Nanobody variants against the Gilliamella putative antitoxin YdaS/YdaT

Target, the putative antitoxin YdaS/YdaT from Gilliamella: MKKKNQAIKKVVDFFGGSQVETAKKLNVSKSQVWQWLNNVNSIAIEKAIDIEDKTNGAVKCEDLRPDVNWSVIRSKVV

Starting nanobody, numbered sequentially along the chain: QVKLQQSGGGLVQPGGSLRLSCAASESIFSMHAIGWYRQAPGNQRELVATIYSDGDTYYADSVKGRFTISRDNAKNTVYLQMNNLEPGDTAVYYCNLISWDDDDYGYQYWGQGTQVTVSS

Co-folded model of the target and the binder:
Amino acid sequence: MKKKNQAIKKVVDFFGGSQVETAKKLNVSKSQVWQWLNNVNSIAIEKAIDIEDKTNGAVKCEDLRPDVNWSVIRSKVV
Amino acid sequence: QVKLQQSGGGLVQPGGSLRLSCAASESIFSMHAIGWYRQAPGNQRELVATIYSDGDTYYADSVKGRFTISRDNAKNTVYLQMNNLEPGDTAVYYCNLISWDDDDYGYQYWGQGTQVTVSS
Repeated sequence: MKKKNQAIKKVVDFFGGSQVETAKKLNVSKSQVWQWLNNVNSIAIEKAIDIEDKTNGAVKCEDLRPDVNWSVIRSKVV
Repeated sequence: QVKLQQSGGGLVQPGGSLRLSCAASESIFSMHAIGWYRQAPGNQRELVATIYSDGDTYYADSVKGRFTISRDNAKNTVYLQMNNLEPGDTAVYYCNLISWDDDDYGYQYWGQGTQVTVSS
């Protein structure tokens, strides 16, 4: 009955399967990674962007915060 | 104990192709992410490609469009198809089964390494 945040699970996998290393790469505490993984707290929009950058696109903002309309950000700036 | 047996690799000319294989001793690939890493002499090991348990894939920018990761769950084997190889792809390639639990108790399984050399 363990409900894990699947997007954060991919983030942890990307960094080699370590919540400690994930926390270091993202400049957050291991406790914060654990809280995201266990759906205790939502991921801040700014951190979702940082995660997509730090994972080189492996995990996208749309996966981390599917409740947000990212298409406005993805479109060309004109 | 999970053992990862690698095969493939060798010496190839620039523009050539190789396919690396990574076979597991147990039927666990469908539940875990599997990654290919490479390490050139004097460098840190770098992630090249990952296939996740849901089948989604990741490629490092340096190999996008040239490398393809795939999985055959019936054979417990992951492949890395490497096309249009360049001298910069020269490295020892390692496969890795990424296994960890809720308590951050991870037990990563690495293949033994396969040399790939791209030289004119």

Every structure and binding outcome here is computed, with nothing measured.

Trial 1. What does Y52D/Q108T, in CDR2 and CDR3, do to the starting nanobody, which serves as the template?

Result: It is predicted to impair binding greatly. In the template, Y52 rests against target K10 and D13, while Q108 hydrogen-bonds to the backbone of target G16. The variant cannot be placed reliably. An aspartate near the target's acidic D13 may be repelled, though either edit could be responsible. The template stays unless a variant outperforms it.

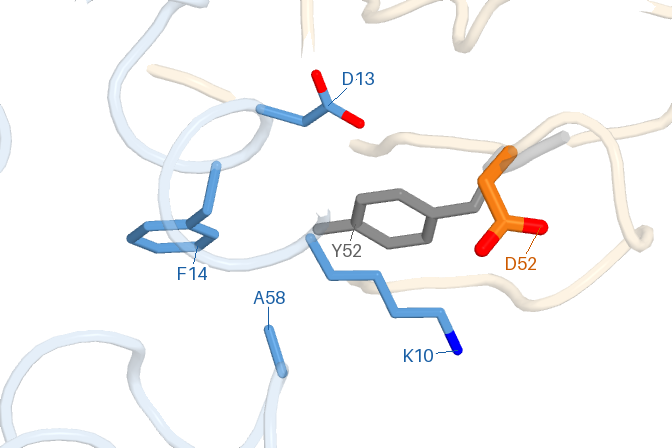
Y52D overlaid on the earlier pose, with the old side chain gray, the new one orange, and target K10, D13 and F14 blue. Dashes in these pictures mark polar contacts in a single prediction; a bond that most other predictions lack is treated as absent in the text.

Trial 2. How does W100T/D104G in CDR3 fare?

Result: The calculation strongly disfavors it. W100 lies against target K9, V12, G17 and L37 and hydrogen-bonds to target D13, while D104 meets target Q19 and K30. No dependable complex emerges, plausibly because threonine and glycine cover much less surface.

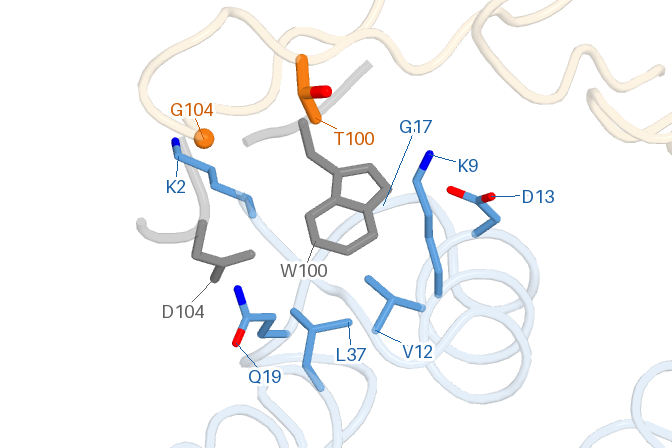
W100T/D104G overlaid on the earlier pose, with target K9, V12, D13, Q19 and L37.

Trial 3. What happens with A33V in CDR1?

Result: The edit is computed to be unfavorable. The small A33 sits against target D13. With valine the binding arrangement is uncertain, but its branched side chain may need more room than this spot offers.

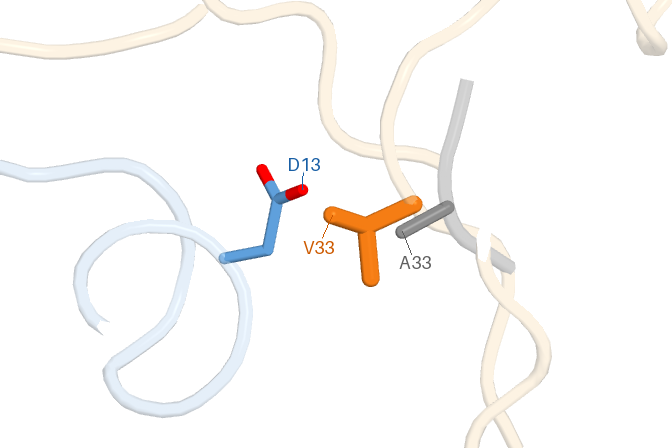
A33V overlaid on the earlier pose, beside target D13.

Trial 4. How does Y58A in CDR2 compare with the template?

Result: It is predicted to impair binding severely. Y58 leans on target F14, N56 and A58 and hydrogen-bonds to that asparagine. Alanine has neither ring nor hydroxyl, which probably explains why no convincing pose is found.

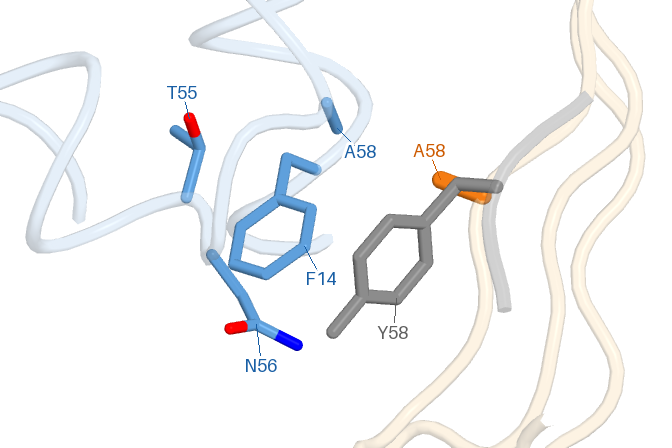
Binder edit Y58A, with target F14, N56 and A58.

Trial 5. What does H32S in CDR1 do?

Result: It is predicted to improve binding greatly, and this variant becomes the template. H32 has no consistent partner, whereas S32 hydrogen-bonds to target D13. A compact hydroxyl seems to suit that carboxylate better than a bulky ring does. Binder D104 also shifts, gaining a salt bridge to target K4 and exchanging its earlier contacts with target Q19 for a hydrogen bond from its own backbone.

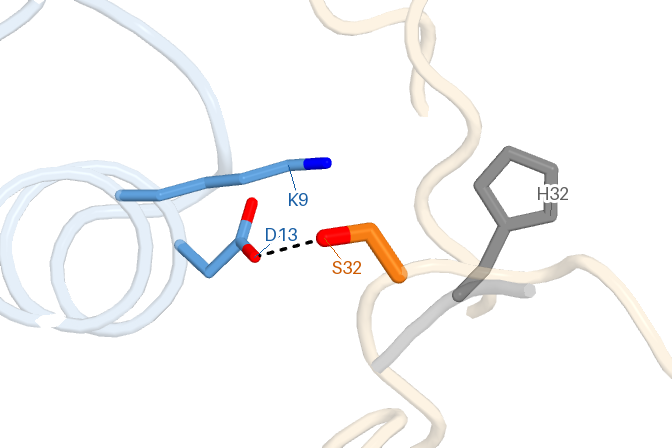
H32S, with target K9 and D13.

Trial 6. With S32 in place, what comes of W100S/D104G?

Result: The pair is computed to be highly unfavorable, and its placement is unreliable. Serine removes the ring that spans target K9, V12 and L37 and bonds to target D13. Glycine removes the side chain that reaches target K4, L37 and N38. Either loss could matter.

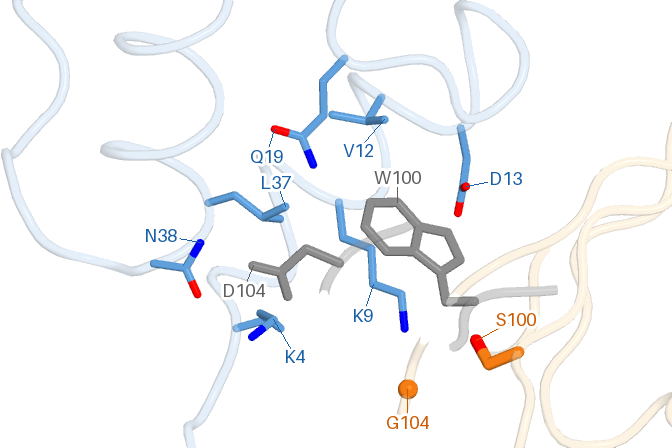
W100S/D104G overlaid on the earlier pose, with target K4, K9, V12, D13 and L37.

Trial 7. How does Y52F/D56S in CDR2 fare?

Result: The calculation favors it, and both edits join the template. F52 keeps the tyrosine's contacts with target K10 and D13 and adds target F14 and A58, suggesting that a ring without a hydroxyl settles better into this nonpolar patch. S56 replaces a salt bridge to target K10 with a hydrogen bond. Elsewhere, binder D54 now packs against that lysine, and G106 gains a backbone hydrogen bond with target G17. Neither edit can be credited alone.

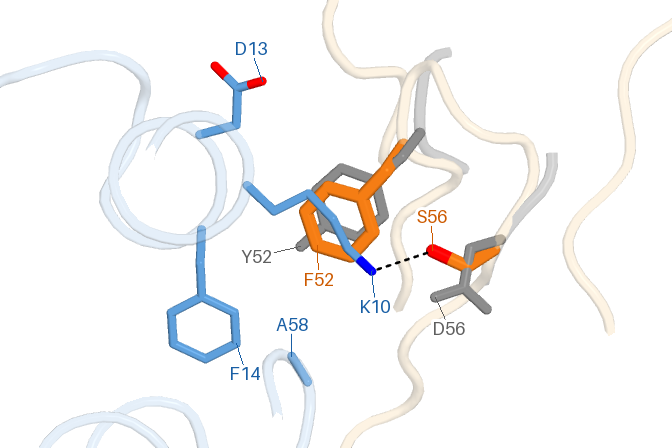
Y52F/D56S, with target K10, D13, F14 and A58.

Trial 8. What is the effect of S32T in CDR1?

Result: It is predicted to impair binding sharply. Threonine keeps serine's hydrogen bond to target D13, so that bond alone is not enough. Binder I98 loses contact with target D13 and G17, suggesting that the extra methyl disturbs the neighboring fit.

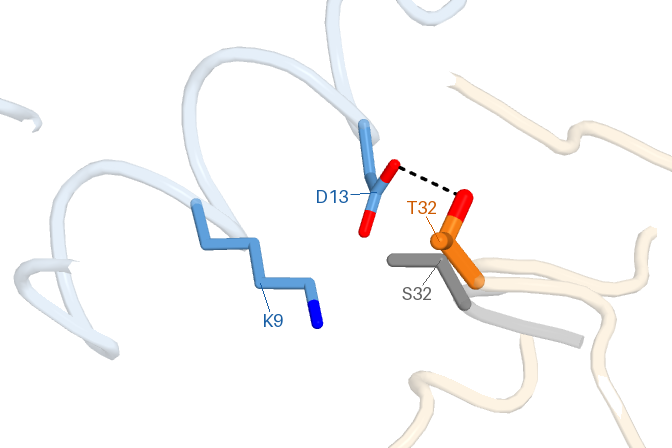
S32T, with target K9 and D13.

Trial 9. What does I98T in CDR3 do?

Result: It is computed to be unfavorable. Isoleucine covers target D13, G16 and G17, while threonine only grazes target D13 and G17. Glycines leave the backbone exposed, and a longer, nonpolar side chain probably lies against it better.

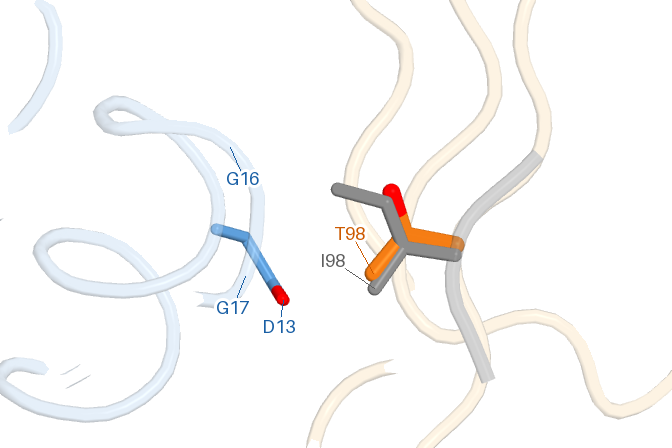
I98T, with target D13, G16 and G17.

Trial 10. What if F52Y/Y58F moves a hydroxyl between the CDR2 rings?

Result: The swap is disfavored by the calculation. Y52 retains target K10 but loses target D13, F14 and A58. Binder F58 touches target G57 and A58, giving up target F14 and the hydrogen bond to target N56. Hydroxyl placement appears to matter, though the two effects are not separated.

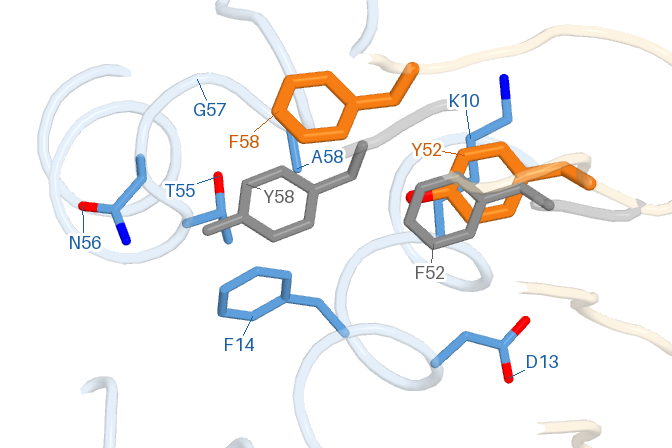
F52Y/Y58F, with target K10, D13, F14, N56 and A58.

Trial 11. How does S32H/I98Y, in CDR1 and CDR3, compare?

Result: It is predicted to impair binding greatly, leaving no trustworthy pose. Both original residues meet target D13, S32 by a hydrogen bond and I98 by packing. The larger rings may crowd that area.

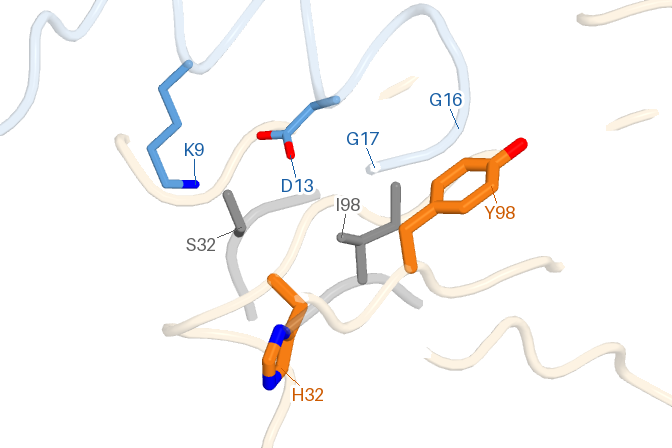
S32H/I98Y, with target K9, D13, G16 and G17.

Trial 12. What happens with G106P in CDR3?

Result: The calculation disfavors it. G106 shares a backbone-to-backbone hydrogen bond with target G17. Proline, which is rigid and lacks an amide hydrogen, touches that residue without bonding. Binder D104 also loses its bond to target Q19, and a new one from framework Y37 to target G16 apparently does not compensate.

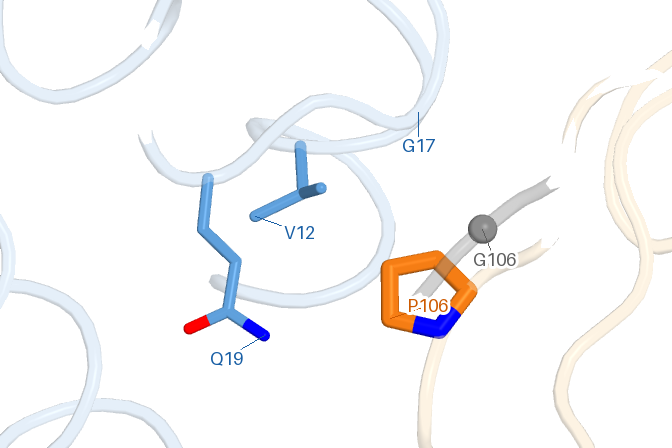
G106P, with target V12, G17 and Q19.

Trial 13. What about G106L at the same position?

Result: It is computed to be unfavorable. Leucine likewise trades the backbone bond with target G17 for packing, and binder D104 again loses its bond to target Q19. Since leucine has an amide hydrogen, glycine's small size or flexibility is the likelier explanation for both trials.

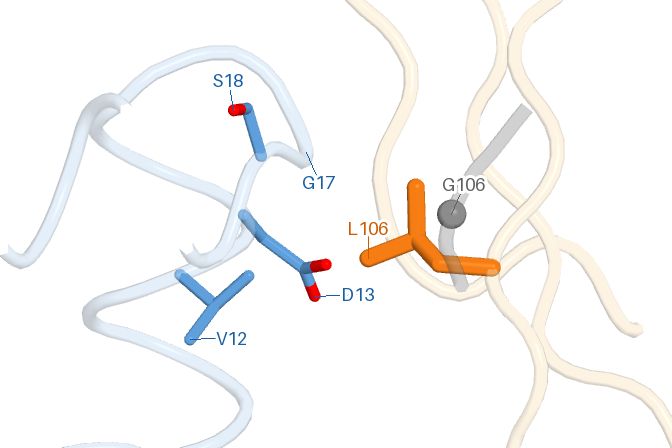
G106L, with target V12, D13, G17 and S18.

Trial 14. How does I98Y fare by itself?

Result: It is strongly disfavored by the calculation, even with S32 retained. The variant finds no clear pose, and tyrosine may be too bulky for isoleucine's place against target D13, G16 and G17. Together with I98T, this points to a medium-sized, nonpolar side chain.

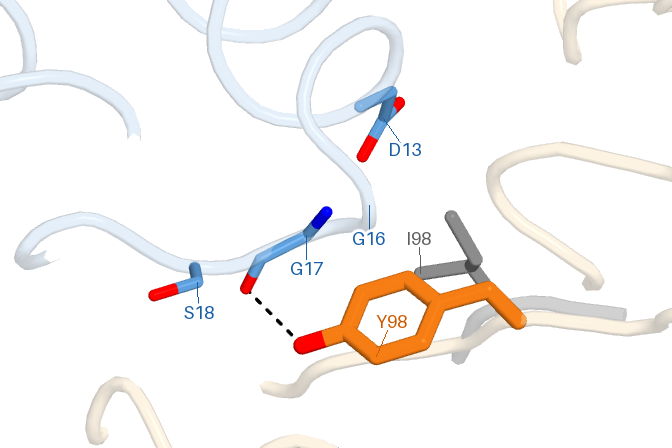
I98Y, with target D13, G16 and G17.

Trial 15. What comes of W100R/D104G in CDR3?

Result: It is predicted to impair binding. Arginine forms a salt bridge with target D13 but loses tryptophan's broad packing. G104 only brushes target Q19, and the salt bridge to target K4 is gone. The new charge pair, even with an added hydrogen bond from binder S53 to target K9, seems an incomplete substitute.

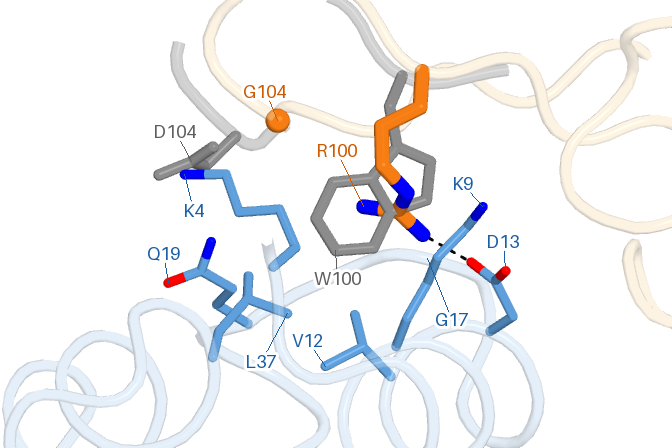
W100R/D104G, with target K4, K9, D13, Q19 and L37.

Trial 16. What does Y58H/Q108E, in CDR2 and CDR3, do?

Result: The pair is computed to be very unfavorable. Histidine stays against target N56 and A58 but loses tyrosine's hydrogen bond and its contact with target F14. E108 still touches target G16 but no longer bonds to its backbone, probably because glutamate lacks glutamine's amide donor. The bond between binder G106 and target G17 also disappears.

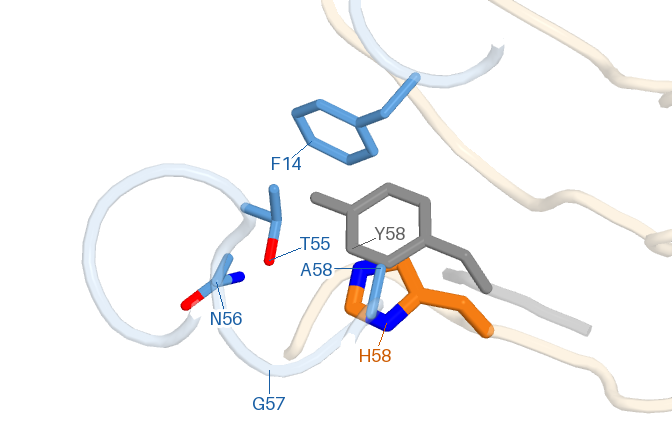
Y58H, with target F14, N56 and A58.

Trial 17. How does Y105K in CDR3 compare?

Result: Predicted binding is essentially unchanged, so the template keeps tyrosine. Y105 has no persistent target contact and lysine merely skims target G17, suggesting a peripheral position. Binder Q108 loses its hydrogen bond to target G16 without an evident net cost.

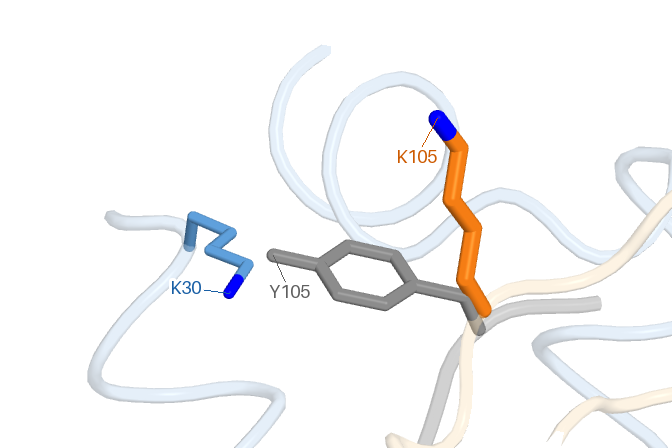
Y105K, with target K30.

Trial 18. What happens with Y58K/I98V, in CDR2 and CDR3?

Result: The calculation heavily disfavors it and gives no reliable pose. Lysine removes the ring beside target F14, N56 and A58, and valine shortens the side chain over target D13, G16 and G17. Lost packing at either site may be the cause.

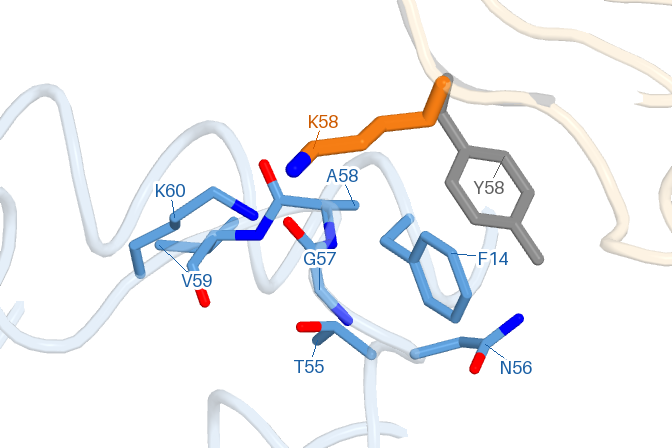
Y58K overlaid on the earlier pose, with target F14, N56, A58 and K60.

Trial 19. What is the effect of S32T/W100S, in CDR1 and CDR3?

Result: It is predicted to impair binding greatly. Here T32 loses serine's bond to target D13, and S100 scarcely reaches target K9 and D13, which tryptophan covers. Binder I98 loses packing too. New backbone bonds from binder D104 to target S18, Q19 and V20 apparently cannot offset these losses.

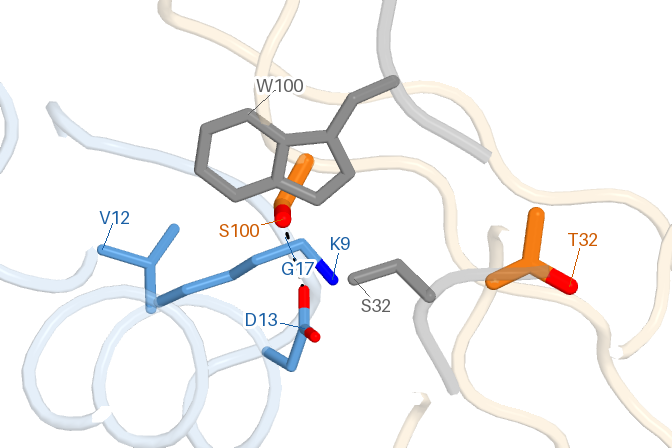
S32T/W100S, with the earlier binder overlaid on the new pose beside target K9, V12 and D13.

The best design overall comes from trial 7 and carries H32S/Y52F/D56S. It is predicted to bind far better than the start, with moderate confidence in the modelled interface.

Its sequence: QVKLQQSGGGLVQPGGSLRLSCAASESIFSMSAIGWYRQAPGNQRELVATIFSDGSTYYADSVKGRFTISRDNAKNTVYLQMNNLEPGDTAVYYCNLISWDDDDYGYQYWGQGTQVTVSS

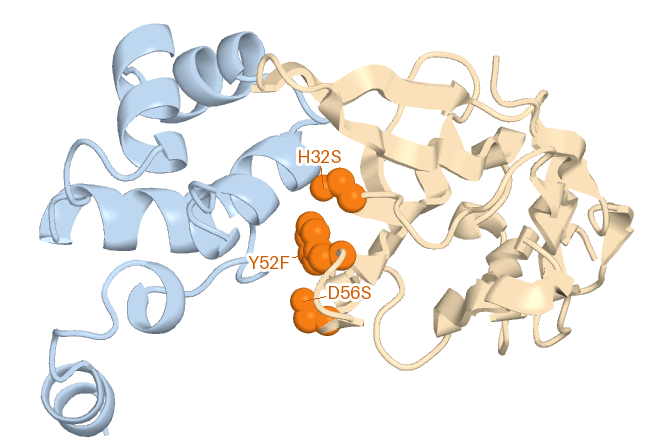
The final complex, with the target pale blue, the binder pale orange and side chains that differ from the start as orange spheres.

What does this target want from a binder? The predictions favor a close fit around target D13: a small hydroxyl at binder S32, a small side chain at A33, a medium nonpolar one at I98 and a broad, hydrogen-bonding ring at W100. Around target F14 they favor binder rings F52 and Y58, the latter bonding to target N56. In the best model, binder D54 and S56 meet target K10, D104 pairs with target K4, and G106 and Q108 bond to the backbone of target G17 and G16. Single edits support the preferences at binder positions 32, 33, 58, 98 and 106, while the others rest on paired edits or modelled contacts alone.

The predictions argue against enlarging binder positions 32, 33 or 106, putting threonine or tyrosine at 98, or stripping the rings from 52, 58 or 100. Binder position 105 tolerates lysine.